# Refining a minibinder against a tail assembly chaperone

The target is a tail assembly chaperone, or possibly one domain of it. The binding site lies mainly along its C-terminal helices, with additional strand and loop segments.

Target sequence: MSEEAPEQPIESEPEPVVEPEPETPVVEPNPVTEPAPEPPPAVEPPAAMQDYNKEFWDDERLLYFWRDAGQDGAVYSRPYNEEELAGIAKRQALDGLRVQAEAAIPYLDERIDASLTYLANPTPTAEQTATQIKVLADLAAYSAGTLKRVIVVLGELTGRPV

The starting design, a helical minibinder of 92 residues: GVSIDTREKLYDYVEKNYEAVKEAKSKPFTKEDMKKSVKIQKEANAVLKEGIDALKEFKEKAAKKKAKKNGKKGKGGLSDDDIEYLEKKLEQ

Predicted structure:
């Protein structure tokens, strides 16, 4: 019935007429398929890299440094590879989970304390009991979600998947 | 750390407790049921705190492993044993 081709309002998105020159796009030089490896130039060693260090991992700059064991002890660098970058990202994600779990503790403790207060009341009203059931439901749902995330991560850290 | 068997059993209890509390809307939920639910939640909260501590330990161990890879040594390259030896000599 309605034509499916009607119109997505796409004129603002697709492409106005191709404008003449996008600037030469040199975000990163194109990888050159040049022959013959040229050794990368030596670099100034990072301040924390001691003379006796053969290698140095700079997590702030995401650069790996190594020292030539040859005559001049020249230092070279390369960017972190995919495995090194993934390790950084994994550690950051785990620390983020820790921060989130720590933030959940006061929320859970408050609801545990409220529940204990209710249970210590020998004569709760019907309204107090209805409210407590909602408190308990919120506590259980939030605890189950938080605990599940932490247990999965602990399984990964200990090598025992859940 | 917490054993896998213990964690899996506690997680099962937490899930079963959550389902039971959800049903409290349509079924009686006694004070005894509430006491059991709170006990499970306290244990889950304690395990969560242990998990948080384990994540802190992992972060600290990873930082120490990186420092060891980067050859962190005491000032002047002395080992911990060398420093301890020198300290004992100074106490004579």
């Amino acid at each position: 019935m309605s034509e499916e081709a009607p119109e997505q309002p796409i004129e603002s998105e697709p492409e106005p007429v191709v404008e003449p020159e996008p600037e030469t796009p040199v975000v990163e030089p194109n990888p050159v398929t040049e022959p013959a490896p040229e050794p990368p130039p030596a670099v100034e060693p990072p301040a924390a890299m001691q003379d006796y260090n053969k290698e140095f991992w700079d997590d702030e700059r995401l650069l790996y440094f190594w020292r030539d064991a040859g005559q001049d002890g020249a230092v070279y660098s390369r960017p972190y590879n995919e495995e090194e970058l993934a390790g950084i990202a994994k550690r950051q994600a785990l620390d983020g989970l820790r921060v989130q779990a720590e933030a959940a503790i006061p929320y859970l403790d408050e609801r545990i304390d409220a529940s204990l207060t209710y249970l210590a009341n020998p004569t709760p009203t019907a309204e107090q009991t209805a409210t407590q059931i909602k408190v308990l439901a919120d506590l259980a749902a939030y605890s189950a979600g938080t605990l599940k995330r932490v247990i999965v991560v602990l399984g990964e850290l200990t090598g025992r998947p859940v | 750390g917490v054993s896998i068997d213990t964690r899996e059993k506690l997680y099962d209890y937490v899930e079963k407790n959550y389902e039971a509390v959800k049903e409290a809307k349509s079924k009686p939920f006694t004070k005894e049921d509430m006491k059991k639910s709170v006990k499970i939640q306290k244990e889950a909260n304690a395990v969560l705190k242990e998990g948080i501590d384990a994540l802190k330990e992992f972060k600290e161990k990873a930082a120490k492993k990186k420092a060891k890879k980067n050859g962190k040594k005491g000032k002047g390259g002395l080992s911990d044993d060398d420093i301890e030896y020198l300290e004992k000599k100074l106490e004579q």

All structures and binding effects here are computed and would need experimental confirmation. Edited residues always belong to the binder, and the partners they touch belong to the target. Each step modifies the current lead, the best design up to that point.

## Step 1: V14Q and I52V

Val14, in helix 1, rests against Ala144 and Leu147. Ile52, in helix 2, contacts Ala101, Glu102 and Ile105. The variant is predicted to bind about as well as the starting design, which remains the current lead. Val52 keeps all three partners despite losing a methyl group, while Gln14 only grazes the target. Apparently neither original side chain is essential.

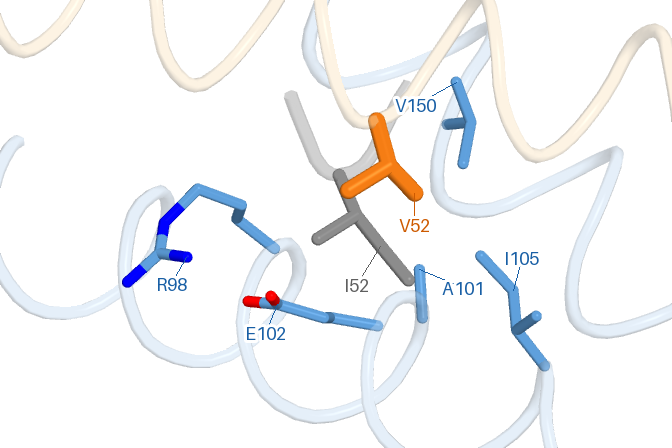
I52V beside target Ala101, Glu102 and Ile105, with the old side chain gray, the new one orange and target residues blue. Throughout, dashed lines are the polar contacts of just the one model drawn; the text goes by what most predictions agree on, which may be fewer bonds.

## Step 2: Q41E and F58H

In helix 2, Gln41 touches Leu139 and hydrogen-bonds to Ser143, while Phe58 lies against Leu157. The model suggests that these edits raise affinity, and both are carried forward. Glu41 keeps its partners and adds Ala140, and His58 still meets Leu157. A carboxylate may accept the serine's hydrogen bond more strongly than an amide, but either edit could be responsible.

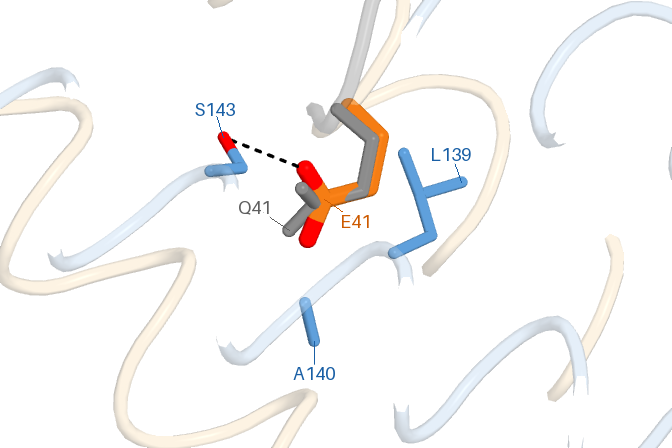
Q41E with target Leu139, Ala140 and Ser143.

## Step 3: A24T and K35R

Ala24, in helix 1, has no lasting target contact, and Lys35, in helix 2, leans on Leu119. Versus the current lead, this variant is predicted to be much the weaker binder and is dropped. Thr24 gains no partner and Arg35 still touches Leu119, so the contacts leave the loss unexplained.

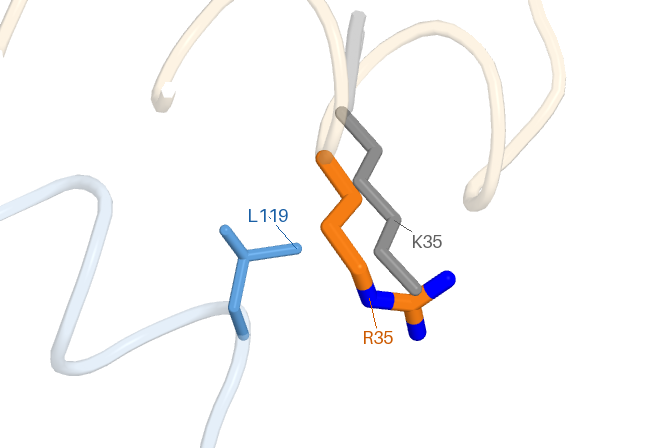
K35R next to target Leu119.

## Step 4: R7S and A44T

Arg7, in helix 1, contacts Ile151 and Leu154, while Ala44, in helix 2, just brushes Ser143. Predicted affinity is roughly unchanged, and the current lead stands. Ser7 hardly reaches Leu154, but Thr44 picks up Leu147, so a loss and a gain may be cancelling.

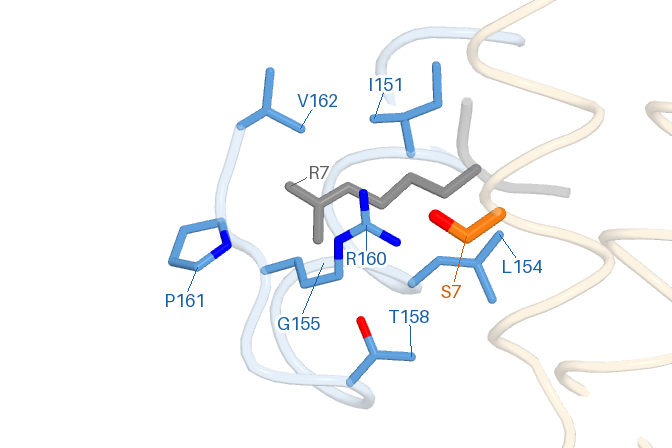
R7S near target Ile151 and Leu154.

## Step 5: F29M and L55R

Phe29, in the loop after helix 1, touches Leu136. Leu55, in helix 2, sits against Arg98, Val153 and Leu154. Here, predicted binding deteriorates sharply, and the variant is discarded. It has no reliable modelled pose. Arg55 is a plausible cause, since it would bring positive charge beside target Arg98 and into a largely hydrophobic patch.

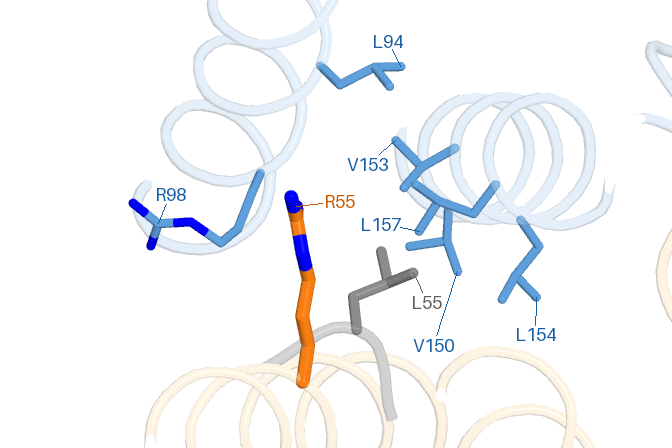
L55R among target Arg98, Val153 and Leu154.

## Step 6: I52N and L55W

Ile52 covers Ala101, Glu102 and Ile105, one helical turn from Leu55 and its partners Arg98, Val153 and Leu154. The computed outcome is a large loss, so the current lead is kept. The model cannot place this binder with confidence. Asparagine may be too polar for its patch, tryptophan too bulky, or both.

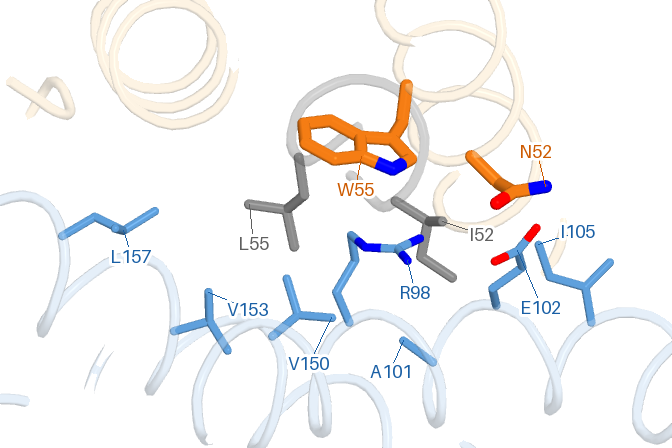
I52N and L55W with target Arg98, Ala101, Ile105 and Val153.

## Step 7: Y11K

Tyr11, in helix 1, lies against Ile151. The Y11K variant is predicted to be the better binder and becomes the current lead. Lys11 retains that contact, and the pose shifts. Binder Arg7, Asn17 and Tyr18 gain hydrogen bonds to the target's Ile151 backbone, Ser143 and Lys148, respectively. Replacing a rigid ring with a flexible chain may let helix 1 settle more favorably.

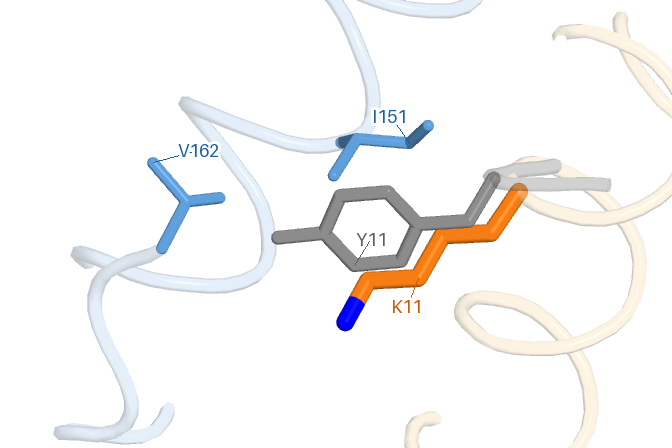
Y11K with target Ile151 and Val162.

## Step 8: D82E and K89E

Both positions are in helix 4, where Asp82 touches Tyr52 and Lys89 has no regular partner. The model suggests lower affinity, and the edits are set aside. Neither glutamate holds a target contact, and binder Leu78 also leaves Tyr52. Loosening this peripheral patch may explain the decline.

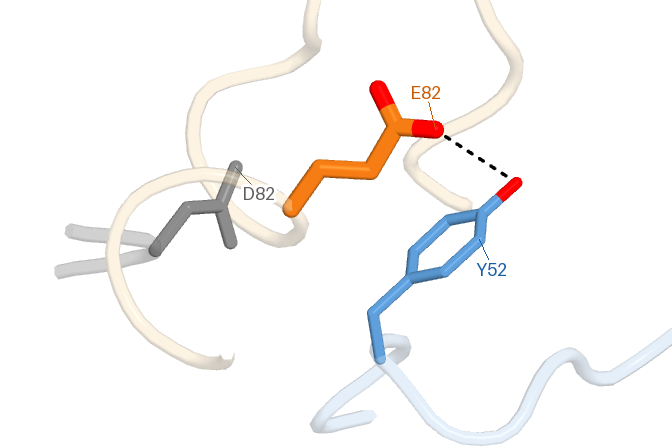
D82E near target Tyr52, with the old binder overlaid on the new pose.

## Step 9: N17D and L55I

Asn17, in helix 1, touches Ala140 and Ala144 and hydrogen-bonds to Ser143. Leu55 contacts Arg98, Val153 and Leu154. This variant is probably the stronger binder in the model, and it takes over as the current lead. Asp17 adds a hydrogen bond to the Ala144 backbone, while Ile55 extends its contacts to Val150 and Leu157. Isoleucine seems to fill the hydrophobic patch without extra bulk, though the two contributions cannot be separated.

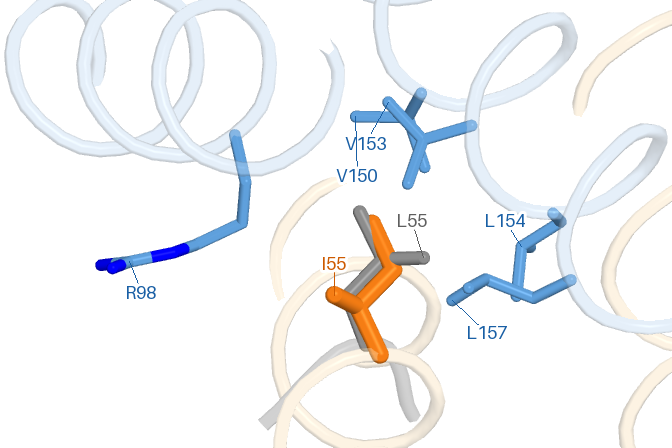
L55I among target Arg98, Val150, Val153, Leu154 and Leu157.

## Step 10: R7H and V14I

Arg7 now hydrogen-bonds to the backbone of Ile151, Arg160 and Val162, and Val14 touches Leu147 and Lys148. Predicted affinity falls, so neither edit is kept. His7 retains only the Ile151 bond. Ile14 adds contact with Ile151, but binder Asp17 and Tyr18 lose packing against Ala144. The larger Ile14 may push this stretch of helix outward, although His7 could also contribute.

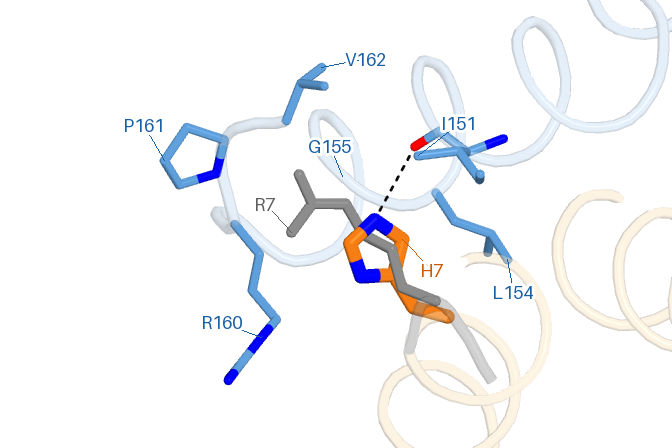
R7H with target Ile151, Arg160 and Val162.

## Step 11: L10F and A24G

In helix 1, Leu10 nestles against Val150 and Ile151, while Ala24 skims Ile133 and Ala137. Predicted binding deteriorates greatly, and the current lead stays. The pose shifts, and neither new residue maintains a target contact. Phenylalanine may not fit the leucine's space, and glycine may destabilize the helix.

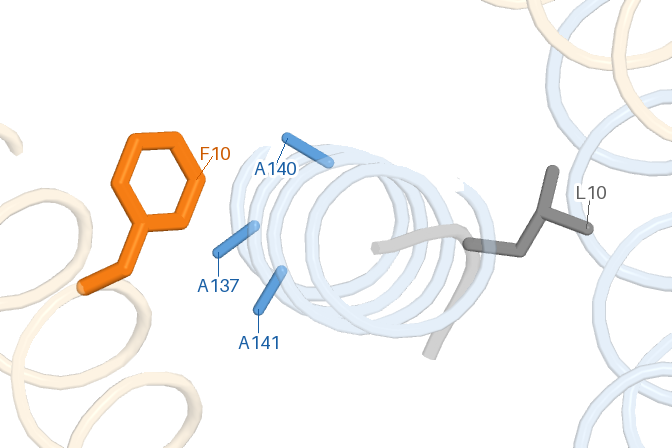
L10F with target Ala137, Ala140 and Ala141, the old binder overlaid on the new pose.

## Step 12: F29M and K69R

Phe29 now touches Ile133, and Lys69, late in helix 2, rests on Trp57. The computed outcome is a wash, leaving the current lead in place. Both replacements keep their partners. That methionine is tolerated here points toward L55R as the cause of the loss in step 5, although the background has since changed.

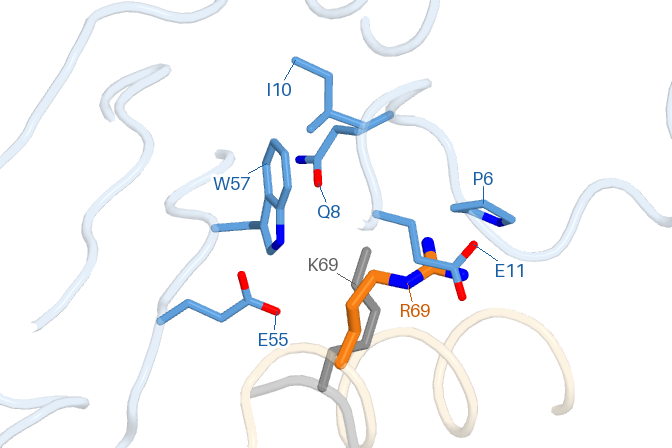
K69R beside target Glu55 and Trp57.

## Step 13: K69R

This time the edit at Lys69, the neighbor of target Trp57, is made alone. The variant is predicted to be about as good a binder as the current lead and is not adopted. Arg69 also rests on Trp57, probably because both long, cationic side chains suit an aromatic face.

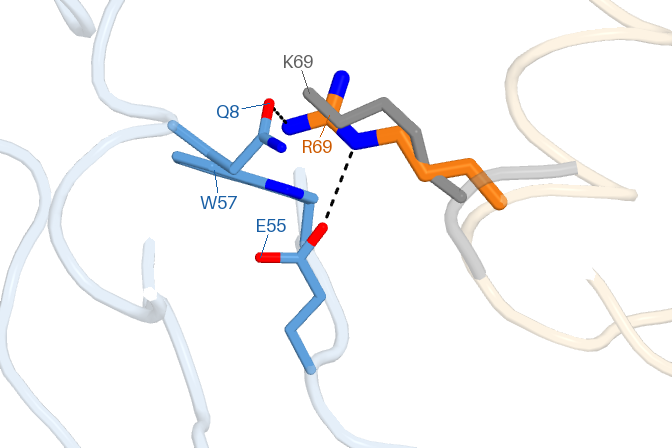
K69R with target Gln8, Glu55 and Trp57.

## Step 14: N70S

Asn70, at the end of helix 2, touches Phe56 and forms hydrogen bonds with Asn53 and the Trp57 backbone. The model leaves affinity about where it was, so Asn70 stays. Ser70 sustains none of these contacts, and binder Lys69 loses Trp57, suggesting that this patch contributes little.

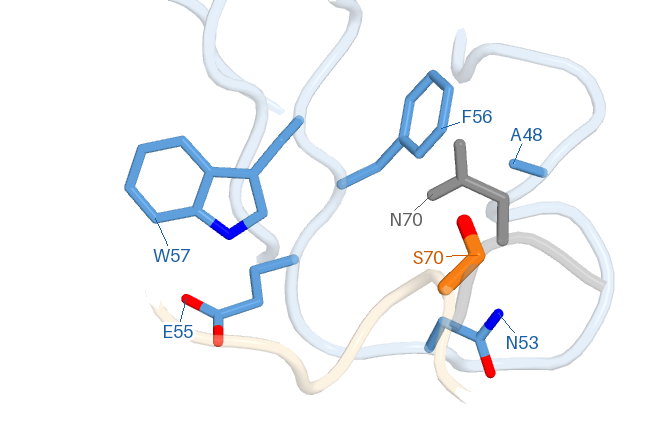
N70S near target Asn53, Phe56 and Trp57.

## Step 15: E41Q and L48V

Glu41 contacts Ile112, Leu139 and Ala140 and hydrogen-bonds to Ser143. Leu48, also in helix 2, meets Ile105, Thr146, Leu147 and Val150. Versus the current lead, the variant is predicted to bind more weakly and is dropped. The pose shifts, Gln41 loses Ile112, and Val48 no longer reaches Val150. Both the missing charge and the shorter hydrophobic side chain could matter.

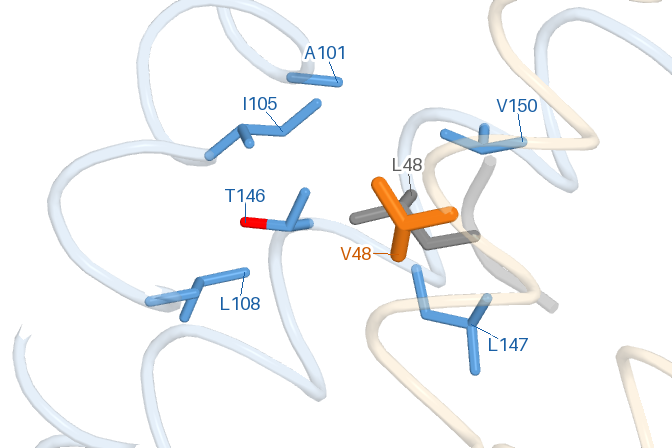
L48V among target Ile105, Thr146, Leu147 and Val150.

## Step 16: K31R

Lys31, early in helix 2, touches Leu119 and hydrogen-bonds to the backbone of Leu119 and Asn121. Predicted affinity is about level, and the current lead is unchanged. Arg31 reproduces these contacts, so either long hydrogen-bond donor appears to serve.

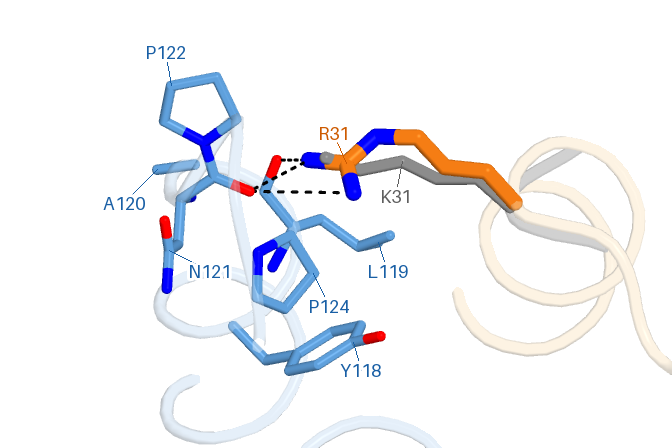
K31R with target Leu119 and Asn121.

## Step 17: R7I and Q92N

Arg7 bonds to the backbone of Ile151, Arg160 and Val162, while the terminal Gln92 has no persistent partner. Predicted binding holds steady, and neither edit is carried forward. Ile7 touches only Leu154, and Asn92 remains free. The arginine's hydrogen bonds thus seem dispensable, so their loss alone is unlikely to explain step 10.

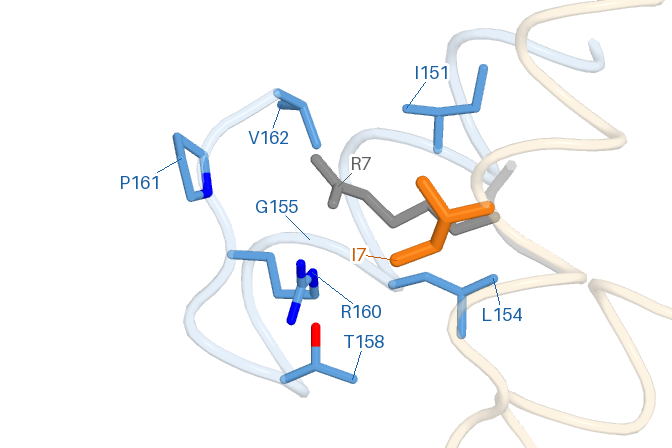
R7I with target Ile151, Leu154, Arg160 and Val162.

## Step 18: I4M and V21I

In helix 1, Ile4 makes no stable target contact, and Val21 lies over Ala140 and Ala141. The computed outcome is neither a gain nor a loss, so the current lead is retained. Met4 finds no partner and Ile21 covers the same alanines, its extra methyl group apparently adding little.

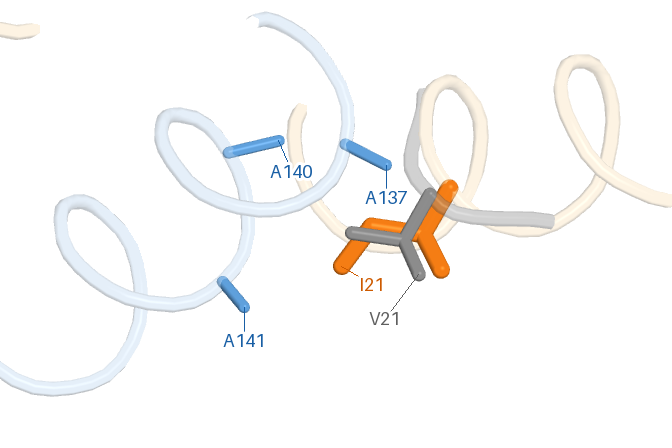
V21I beside target Ala137, Ala140 and Ala141.

## What the target wants from a binder

The best design comes from step 9 and carries Y11K, N17D, Q41E, L55I and F58H. It has a confidently modelled interface and is predicted to bind far better than the starting design.

Final sequence: GVSIDTREKLKDYVEKDYEAVKEAKSKPFTKEDMKKSVKIEKEANAVLKEGIDAIKEHKEKAAKKKAKKNGKKGKGGLSDDDIEYLEKKLEQ

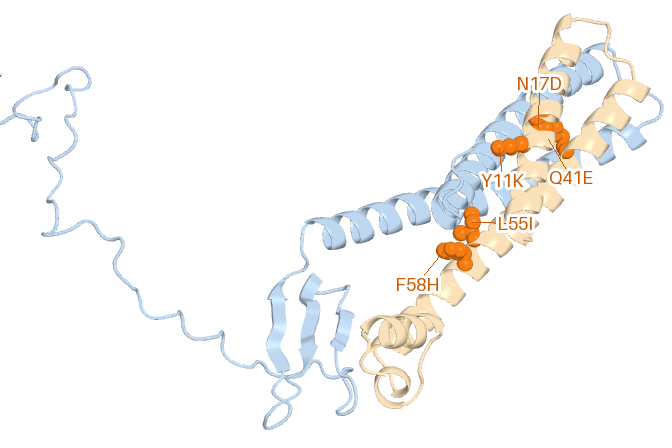
The final complex, with the target pale blue, the binder pale orange and side chains that differ from the start as orange spheres.

The predictions favor medium-sized aliphatic side chains at binder positions 10, 48, 52 and 55, facing the target's hydrophobic surface around Ile105, Leu147, Val150, Ile151 and Leu154. They also favor carboxylates at binder positions 17 and 41, both bonding to target Ser143, and lysine over tyrosine at position 11. Of the retained edits, only Y11K is tested alone. Binder Lys49, Lys56 and Lys59 form salt bridges with target Asp109, Glu102 and Asp95, but their importance is untested.

Binder positions 29, 31, 69 and 70 tolerate the substitutions tried. The predictions argue against arginine or tryptophan at 55, asparagine at 52, phenylalanine at 10, valine at 48 and replacing Ala24. Each of these cautions comes from paired edits, so the accompanying edit may bear some or all of the cost.